Variants of a nanobody against a Penicillium EthD domain-containing protein

The target is an EthD domain-containing protein from Penicillium: MTQSSTGPVSILIFAKRKEDLTKEQFDEYWRGPHVEKFMSFDIVKKHCIRYEQYHDDPTARADAESAIGLPQSGWDGVACLTFDSAEGAKAVFSDPDFQAFAASDEPRFCAGPGIAQRMMLVGNPEVIRTRDN

The starting nanobody, numbered sequentially along its chain: QVQLQESGGGLVQPGGSLRLSCAASGFTFSTINMPWVRQAPGEGREWVSSIWAKSGNTYYADSVKGRFTIARDNVKNTLYLLMDSLKSDDTAVYYCARLSRDGFIMKLSWGQGTQVTVSS

Predicted structure:
Amino acid sequence: MTQSSTGPVSILIFAKRKEDLTKEQFDEYWRGPHVEKFMSFDIVKKHCIRYEQYHDDPTARADAESAIGLPQSGWDGVACLTFDSAEGAKAVFSDPDFQAFAASDEPRFCAGPGIAQRMMLVGNPEVIRTRDN
Amino acid sequence: QVQLQESGGGLVQPGGSLRLSCAASGFTFSTINMPWVRQAPGEGREWVSSIWAKSGNTYYADSVKGRFTIARDNVKNTLYLLMDSLKSDDTAVYYCARLSRDGFIMKLSWGQGTQVTVSS
């Protein structure tokens, strides 16, 4: 992966599960049908070079909250989407078929309106290494 | 090597039925979720259905609910799509697909496809 001013960009999208779903139902739909649909789009195949899902683990969350002393946000999951460029990310998110997919599919497992009304963080991932590597 | 081979397509009249098969090899079939997708002439690909390997839960596009049934046979390493009450709008090349990982990079692999044509 080339590192330049036009290099990859990552978008983190934070989600809460739909109120009538269990955590298990939310996780299954997100890991299955949702990602299968997402990866089926040609525009996504062209520009999205990594898709990561962070699934909240209530046990690990409780342990971390106790150990660190910081409140947890209450999010059920975070998608991290890495695109080949900012232009590639724009191409995906502005594609009408992709927008229709997001509008119809996210309400099947997520609380609240579509992607635009969730929290997002946009930037380039940077690894800060420690001495143990 | 990963191989996906669809079969069972053909020409049918409206209201007819077909059973598509996808023979899979080169990976552990029983642990992998696999969708069916289709591509009509001049259109982009459209997700049709999937079956979750662990739970057996099935999912369908609204356009095919009640008419299509997805199934898997982990002994034969075969994915099926049973299509009933076929309409002209179902005319498409049907693909099975596999979501694969190379490290943390996700890739969606496709079979060659099988043509389904619904016409009177």

All structures and outcomes here are computed rather than measured, with effects on binding inferred from models of the complex.

1. Statement: S50D in the starting binder's CDR2 would impair recognition of the target. True? Prediction: True, recognition would be greatly impaired. Binder S50 hydrogen-bonds to target E36, whereas the aspartate variant has no reliable placement on the target. Setting one carboxylate beside another probably turns attraction into repulsion. The starting design remains the running best.

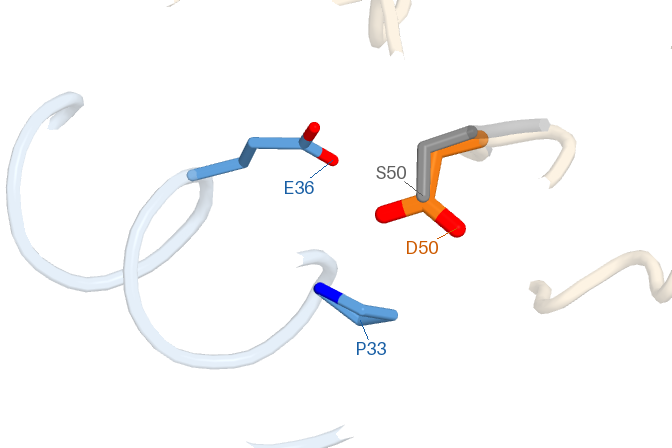
S50D beside target P33 and E36, with the old side chain gray, the new one orange and target residues blue. These views use one predicted model apiece and draw its polar contacts as dashes; the discussion ignores those that don't recur across predictions.

2. Could you say whether, after I32S and F104N, the binder attaches better than before? Prediction: Yes, it attaches better. Binder position 32, in CDR1, makes no steady contact with either side chain. In CDR3, F104 only grazes target Y51, while N104 rests against target Y54 and forms a backbone-to-backbone hydrogen bond with target Q53. Pairing with this strand may explain the gain, though neither mutation is tested alone. Both carry forward.

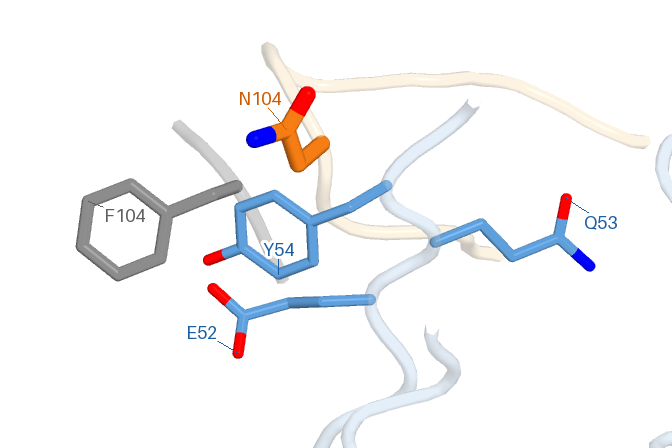
F104N near target E52, Q53 and Y54, with the old binder superimposed on the new pose.

3. Which bin fits Y59R with R101S: stronger binder, weaker binder or no change? Prediction: Much weaker binder. Y59, in CDR2, hydrogen-bonds to target E28 and lies against target E28, Y29 and P33. Binder R101, in CDR3, sits near the similarly charged target R31. The variant finds no dependable pose, suggesting that losing the tyrosine outweighs any relief from repulsion. Neither mutation is kept.

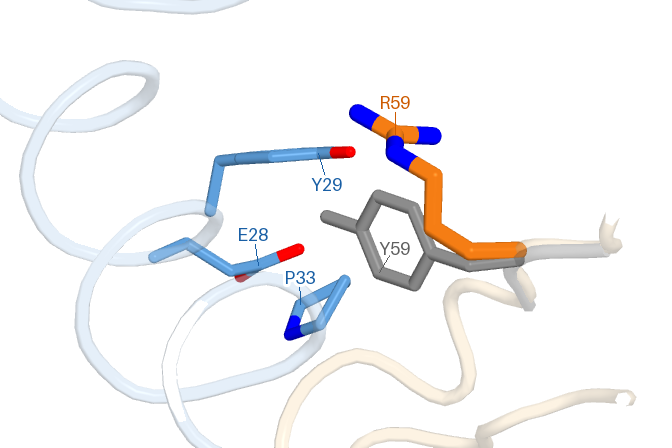
Y59R overlaid on the earlier pose, beside target E28, Y29 and P33.

4. Any binding penalty from K107S? Prediction: None to speak of, and no bonus either. Lysine and serine at this CDR3 position both merely brush target M39, which may be why the swap matters little. Elsewhere, a salt bridge between binder R45 and target D42 disappears without evident cost. The running best keeps K107.

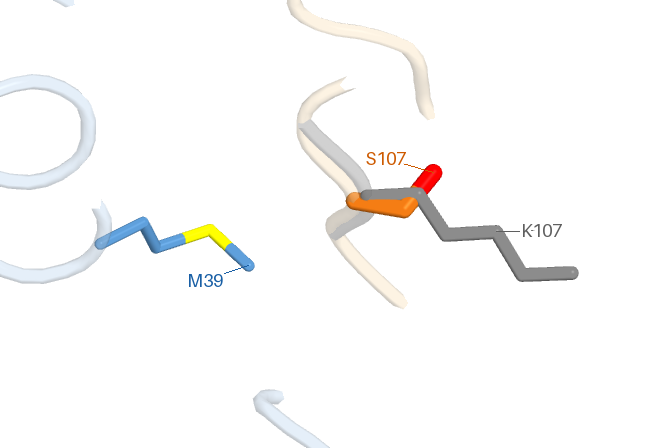
K107S beside target M39.

5. Statement: S50R with Y59I would impair recognition. True? Prediction: True, and severely. In the running best, S50 hydrogen-bonds to target E36, and Y59 engages target E28, Y29 and P33. The variant cannot be placed with confidence. Arginine may be too bulky for the serine's place despite its complementary charge, and isoleucine lacks tyrosine's ring and hydroxyl. Either could be responsible, and both are dropped.

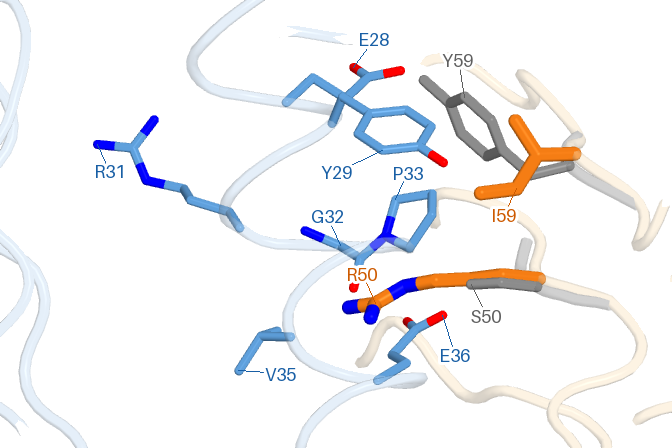
S50R and Y59I overlaid on the earlier pose, near target E28, Y29, P33 and E36.

6. After R101K and M106L, does the binder attach better than before? Prediction: No, it attaches less well. Binder K101 avoids the arginine's close approach to target R31 but makes no steady contact. Binder L106 still touches target V35, yet lacks methionine's backbone hydrogen bond to target Y51. The backbone bond from binder N104 to target Q53 also goes, so looser pairing of CDR3 with the strand is a plausible cause. The running best stands.

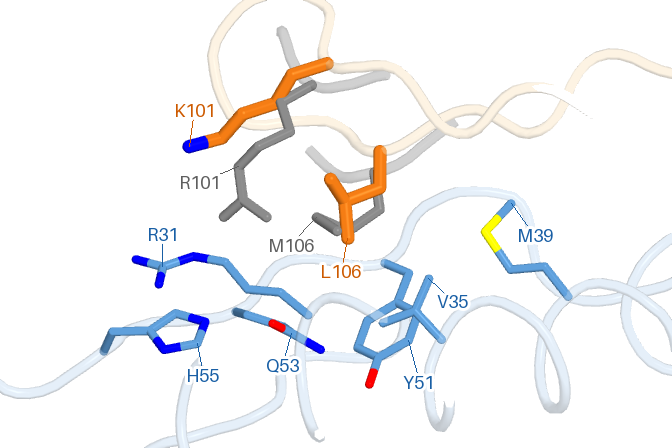
R101K and M106L among target R31, V35, Y51 and Q53.

7. Where does Y59R with R101E belong: stronger binder, weaker binder or no change? Prediction: Much weaker binder. Glutamate at binder position 101 could in principle attract target R31, but no convincing pose emerges. Y59R fares badly with both partner mutations, which points toward the tyrosine's contacts with target E28, Y29 and P33, without isolating them. The pair is set aside.

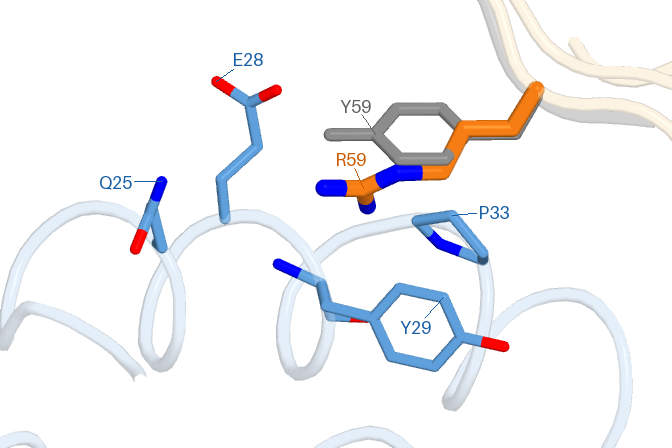
Y59R overlaid on the earlier pose, near target Q25, E28, Y29 and P33.

8. Any binding penalty from P35R with I105W? Prediction: Yes, a large penalty. P35, in CDR1, sits against target E36, and I105, in CDR3, lies on target R50 and E52. With both enlarged, the binder's position becomes uncertain. Crowding at either site is possible, as is a backbone change from removing proline. Neither mutation carries forward.

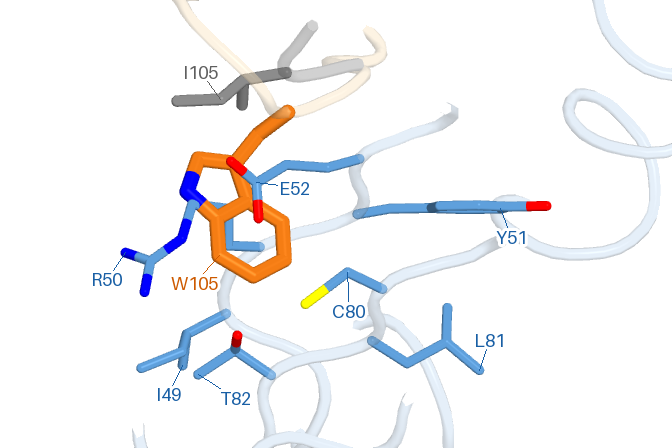
I105W overlaid on the earlier pose, with target residues including R50, Y51 and E52.

9. Statement: S55H in CDR2 would impair recognition. True? Prediction: True, recognition would suffer greatly. Serine hydrogen-bonds to target E28, while histidine bonds to target E24 instead. Binder K54 gains a salt bridge to that same E24, and binder R45 loses its bridge to target D42. Since variant 4 tolerates the latter loss, the likelier problem is that contacts with E24 are a poor substitute for the bond to E28. S55 stays.

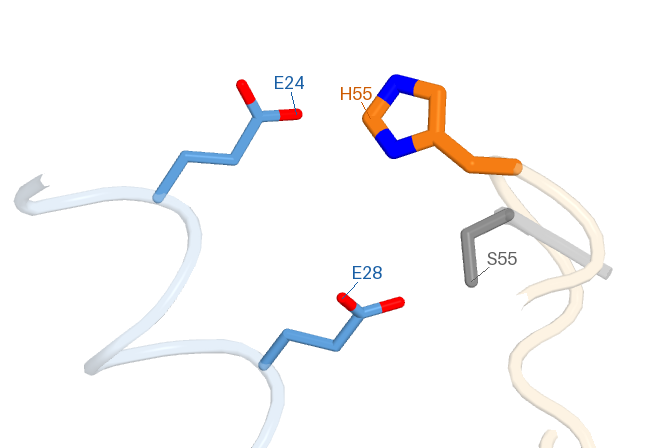
S55H beside target E24 and E28.

10. Could you say whether P35S with K107H makes the binder attach better? Prediction: No, it attaches far less well. Binder P35 rests on target E36 and binder K107 scarcely reaches target M39, while the variant has no trustworthy pose. Position 107 tolerates serine, so suspicion falls on losing the proline, even to a small residue, though histidine may contribute. The running best is unchanged.

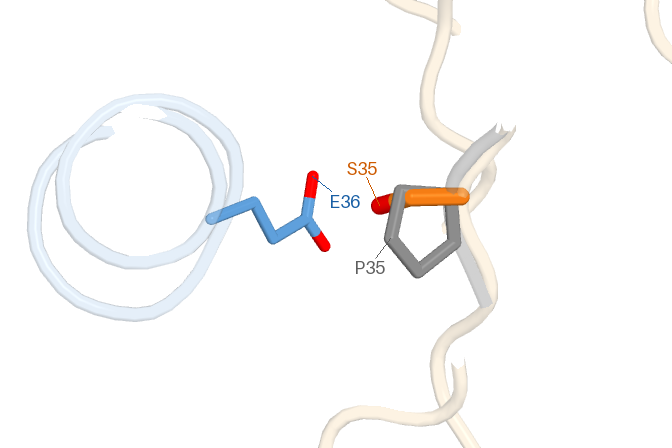
P35S overlaid on the earlier pose, beside target E36.

11. Which bin takes W52Q with N104V: stronger binder, weaker binder or no change? Prediction: Stronger binder. W52, in CDR2, hydrogen-bonds to target E28 and covers target E28, R31 and G32, whereas glutamine simply leans on E28. Binder N104 engages target Q53 and Y54, while valine lies against target E52. Valine's preference for extended backbones may suit the neighboring strand, but the contacts do not explain the gain or show which mutation provides it. Both join the running best.

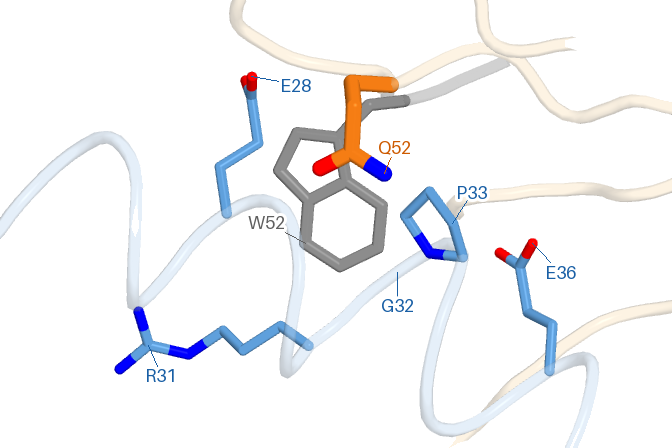
W52Q near target E28, R31, G32, P33 and E36.

12. Any binding penalty from Y59M? Prediction: Yes, a heavy one. Binder Y59 bonds to target E28 and rests on target Y29 and P33, and with methionine the complex has no well-defined arrangement. This single mutation shows that the position matters on its own. A flexible hydrophobic chain apparently cannot replace a flat ring bearing a hydroxyl. Y59 is retained.

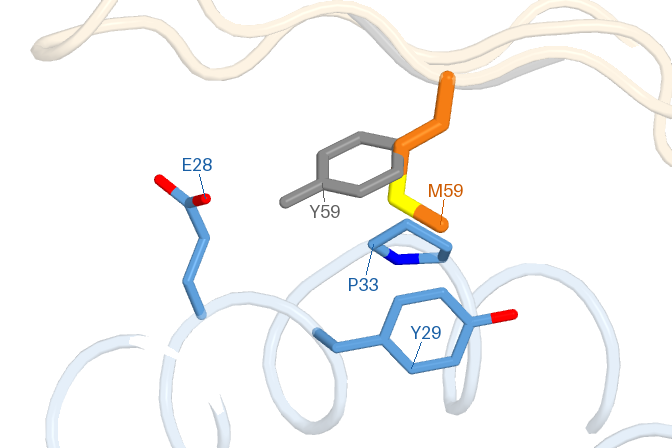
Y59M overlaid on the earlier pose, beside target E28, Y29 and P33.

13. Statement: N57F with Y59F would impair recognition. True? Prediction: True, recognition would be impaired. Binder F57 still touches target E28, and binder F59 still lies on target Y29 and P33, but both positions lose their hydrogen bonds to E28. The setback is milder than in the other variants at position 59, suggesting that the ring helps seat the binder while the polar groups add grip. Neither mutation is kept.

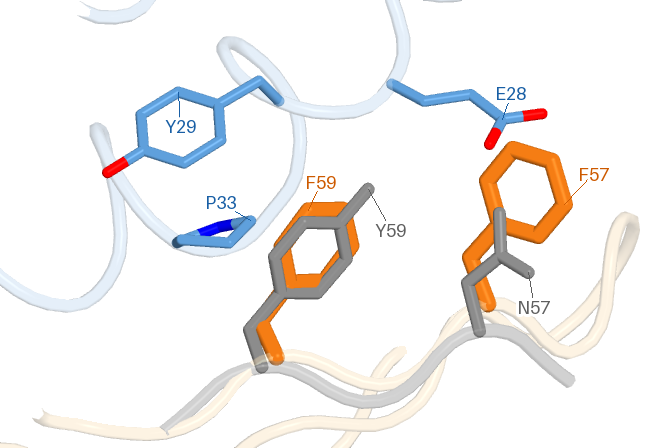
N57F and Y59F beside target E28, Y29 and P33.

14. After L99E and L108Y, does the binder attach better than before? Prediction: No, it attaches much less well. In CDR3, L99 meets target V35 and L108 meets target M39, a hydrophobic patch on a helix. The variant has no reliable pose. Burying a charge there is probably costly, and tyrosine may fit poorly, but their effects are not separated. Both leucines stay.

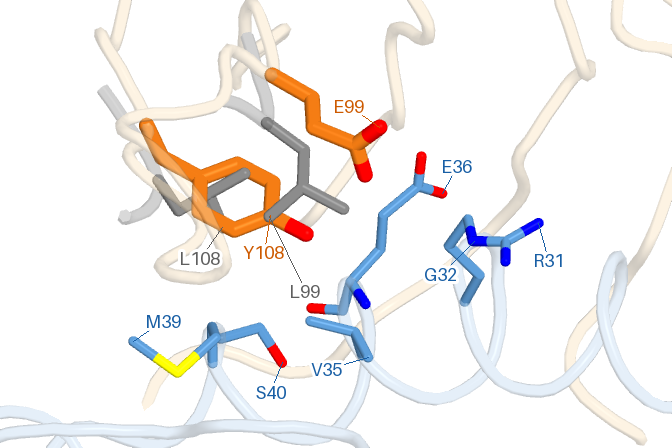
L99E and L108Y near target V35, E36, M39 and S40.

15. How would you sort Q52M: stronger binder, weaker binder or no change? Prediction: Stronger binder. Glutamine touches only target E28, whereas methionine also reaches target G32 and P33. Binder V104 additionally settles against target Q53. A pliable nonpolar chain seems well suited to the surface formed by glycine and proline. Q52M enters the running best.

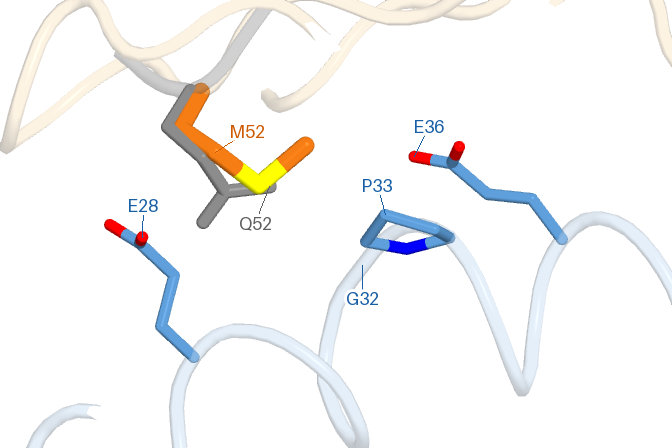
Q52M beside target E28, G32, P33 and E36.

16. Any binding penalty from P35R with L99V? Prediction: Yes, a severe penalty. Binder P35 and L99 rest on target E36 and V35 respectively, and the variant cannot be positioned with any certainty. The shorter valine may fall short of its partner, but every variant lacking P35 fares this way, making the proline's loss the stronger suspect. Both mutations are dropped.

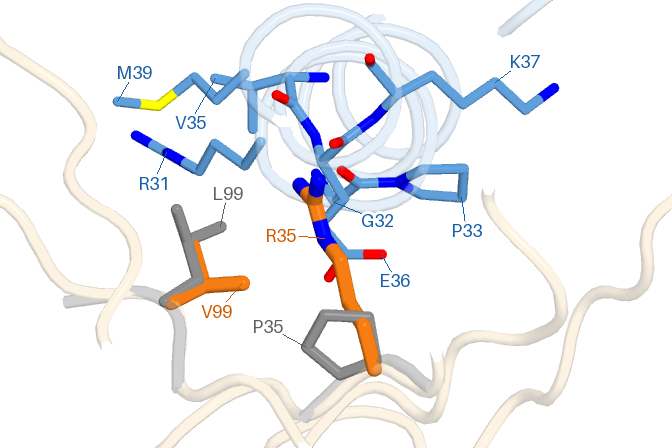
P35R and L99V overlaid on the earlier pose, with target residues including V35 and E36.

17. Statement: M106K would impair recognition. True? Prediction: True, recognition would be impaired. Binder M106 nestles against target V35, Y51 and Q53 and shares a backbone hydrogen bond with Y51, while lysine holds no steady contact. Binder V104 also loses its packing and backbone bond with target Q53, and binder R101 no longer lies near target R31. A charge at this largely nonpolar spot probably draws CDR3 away from the strand. M106 stays.

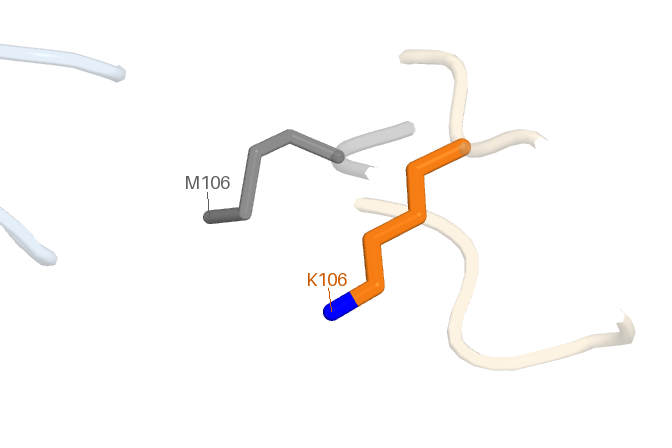
M106K, with the old binder superimposed on the new pose and no target residue close enough to be drawn.

The overall best is variant 15, carrying I32S, W52M and F104V relative to the start. It is predicted to bind far better than the starting design, with moderate confidence in the modelled interface.

Its sequence: QVQLQESGGGLVQPGGSLRLSCAASGFTFSTSNMPWVRQAPGEGREWVSSIMAKSGNTYYADSVKGRFTIARDNVKNTLYLLMDSLKSDDTAVYYCARLSRDGVIMKLSWGQGTQVTVSS

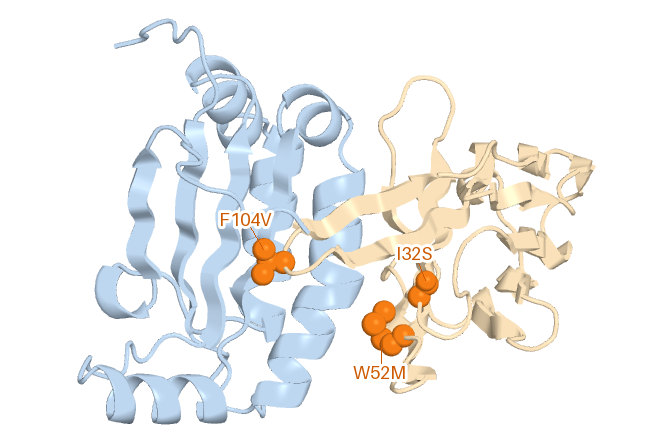
The whole final complex, with the target pale blue, the binder pale orange and side chains that differ from the start as orange spheres.

What does this target want from a binder? Along its helical surface, the predictions favor neutral hydrogen-bond donors facing the glutamates: binder S55, N57 and Y59 for target E28, and a small S50 for target E36. Binder position 59 does best with tyrosine, whose ring lies on target Y29 and P33, and position 52 prefers methionine to glutamine over target G32 and P33. Binder P35, L99 and L108 supply nonpolar contacts with target E36, V35 and M39 and appear worth keeping, although they are changed only in double mutants. The framework's W47 also covers target P33, E36 and K37, but is never varied.

Along the target's strand, the predictions favor a CDR3 that pairs backbone to backbone with target Y51 and Q53, supported by the binder's hydrophobic V104, I105 and M106. They disfavor charged replacements at binder positions 50 and 106, histidine at 55, and loss of the ring at 59. Evidence from paired mutations also argues against removing P35, placing a charge at 99 or stripping the donors from 57 and 59.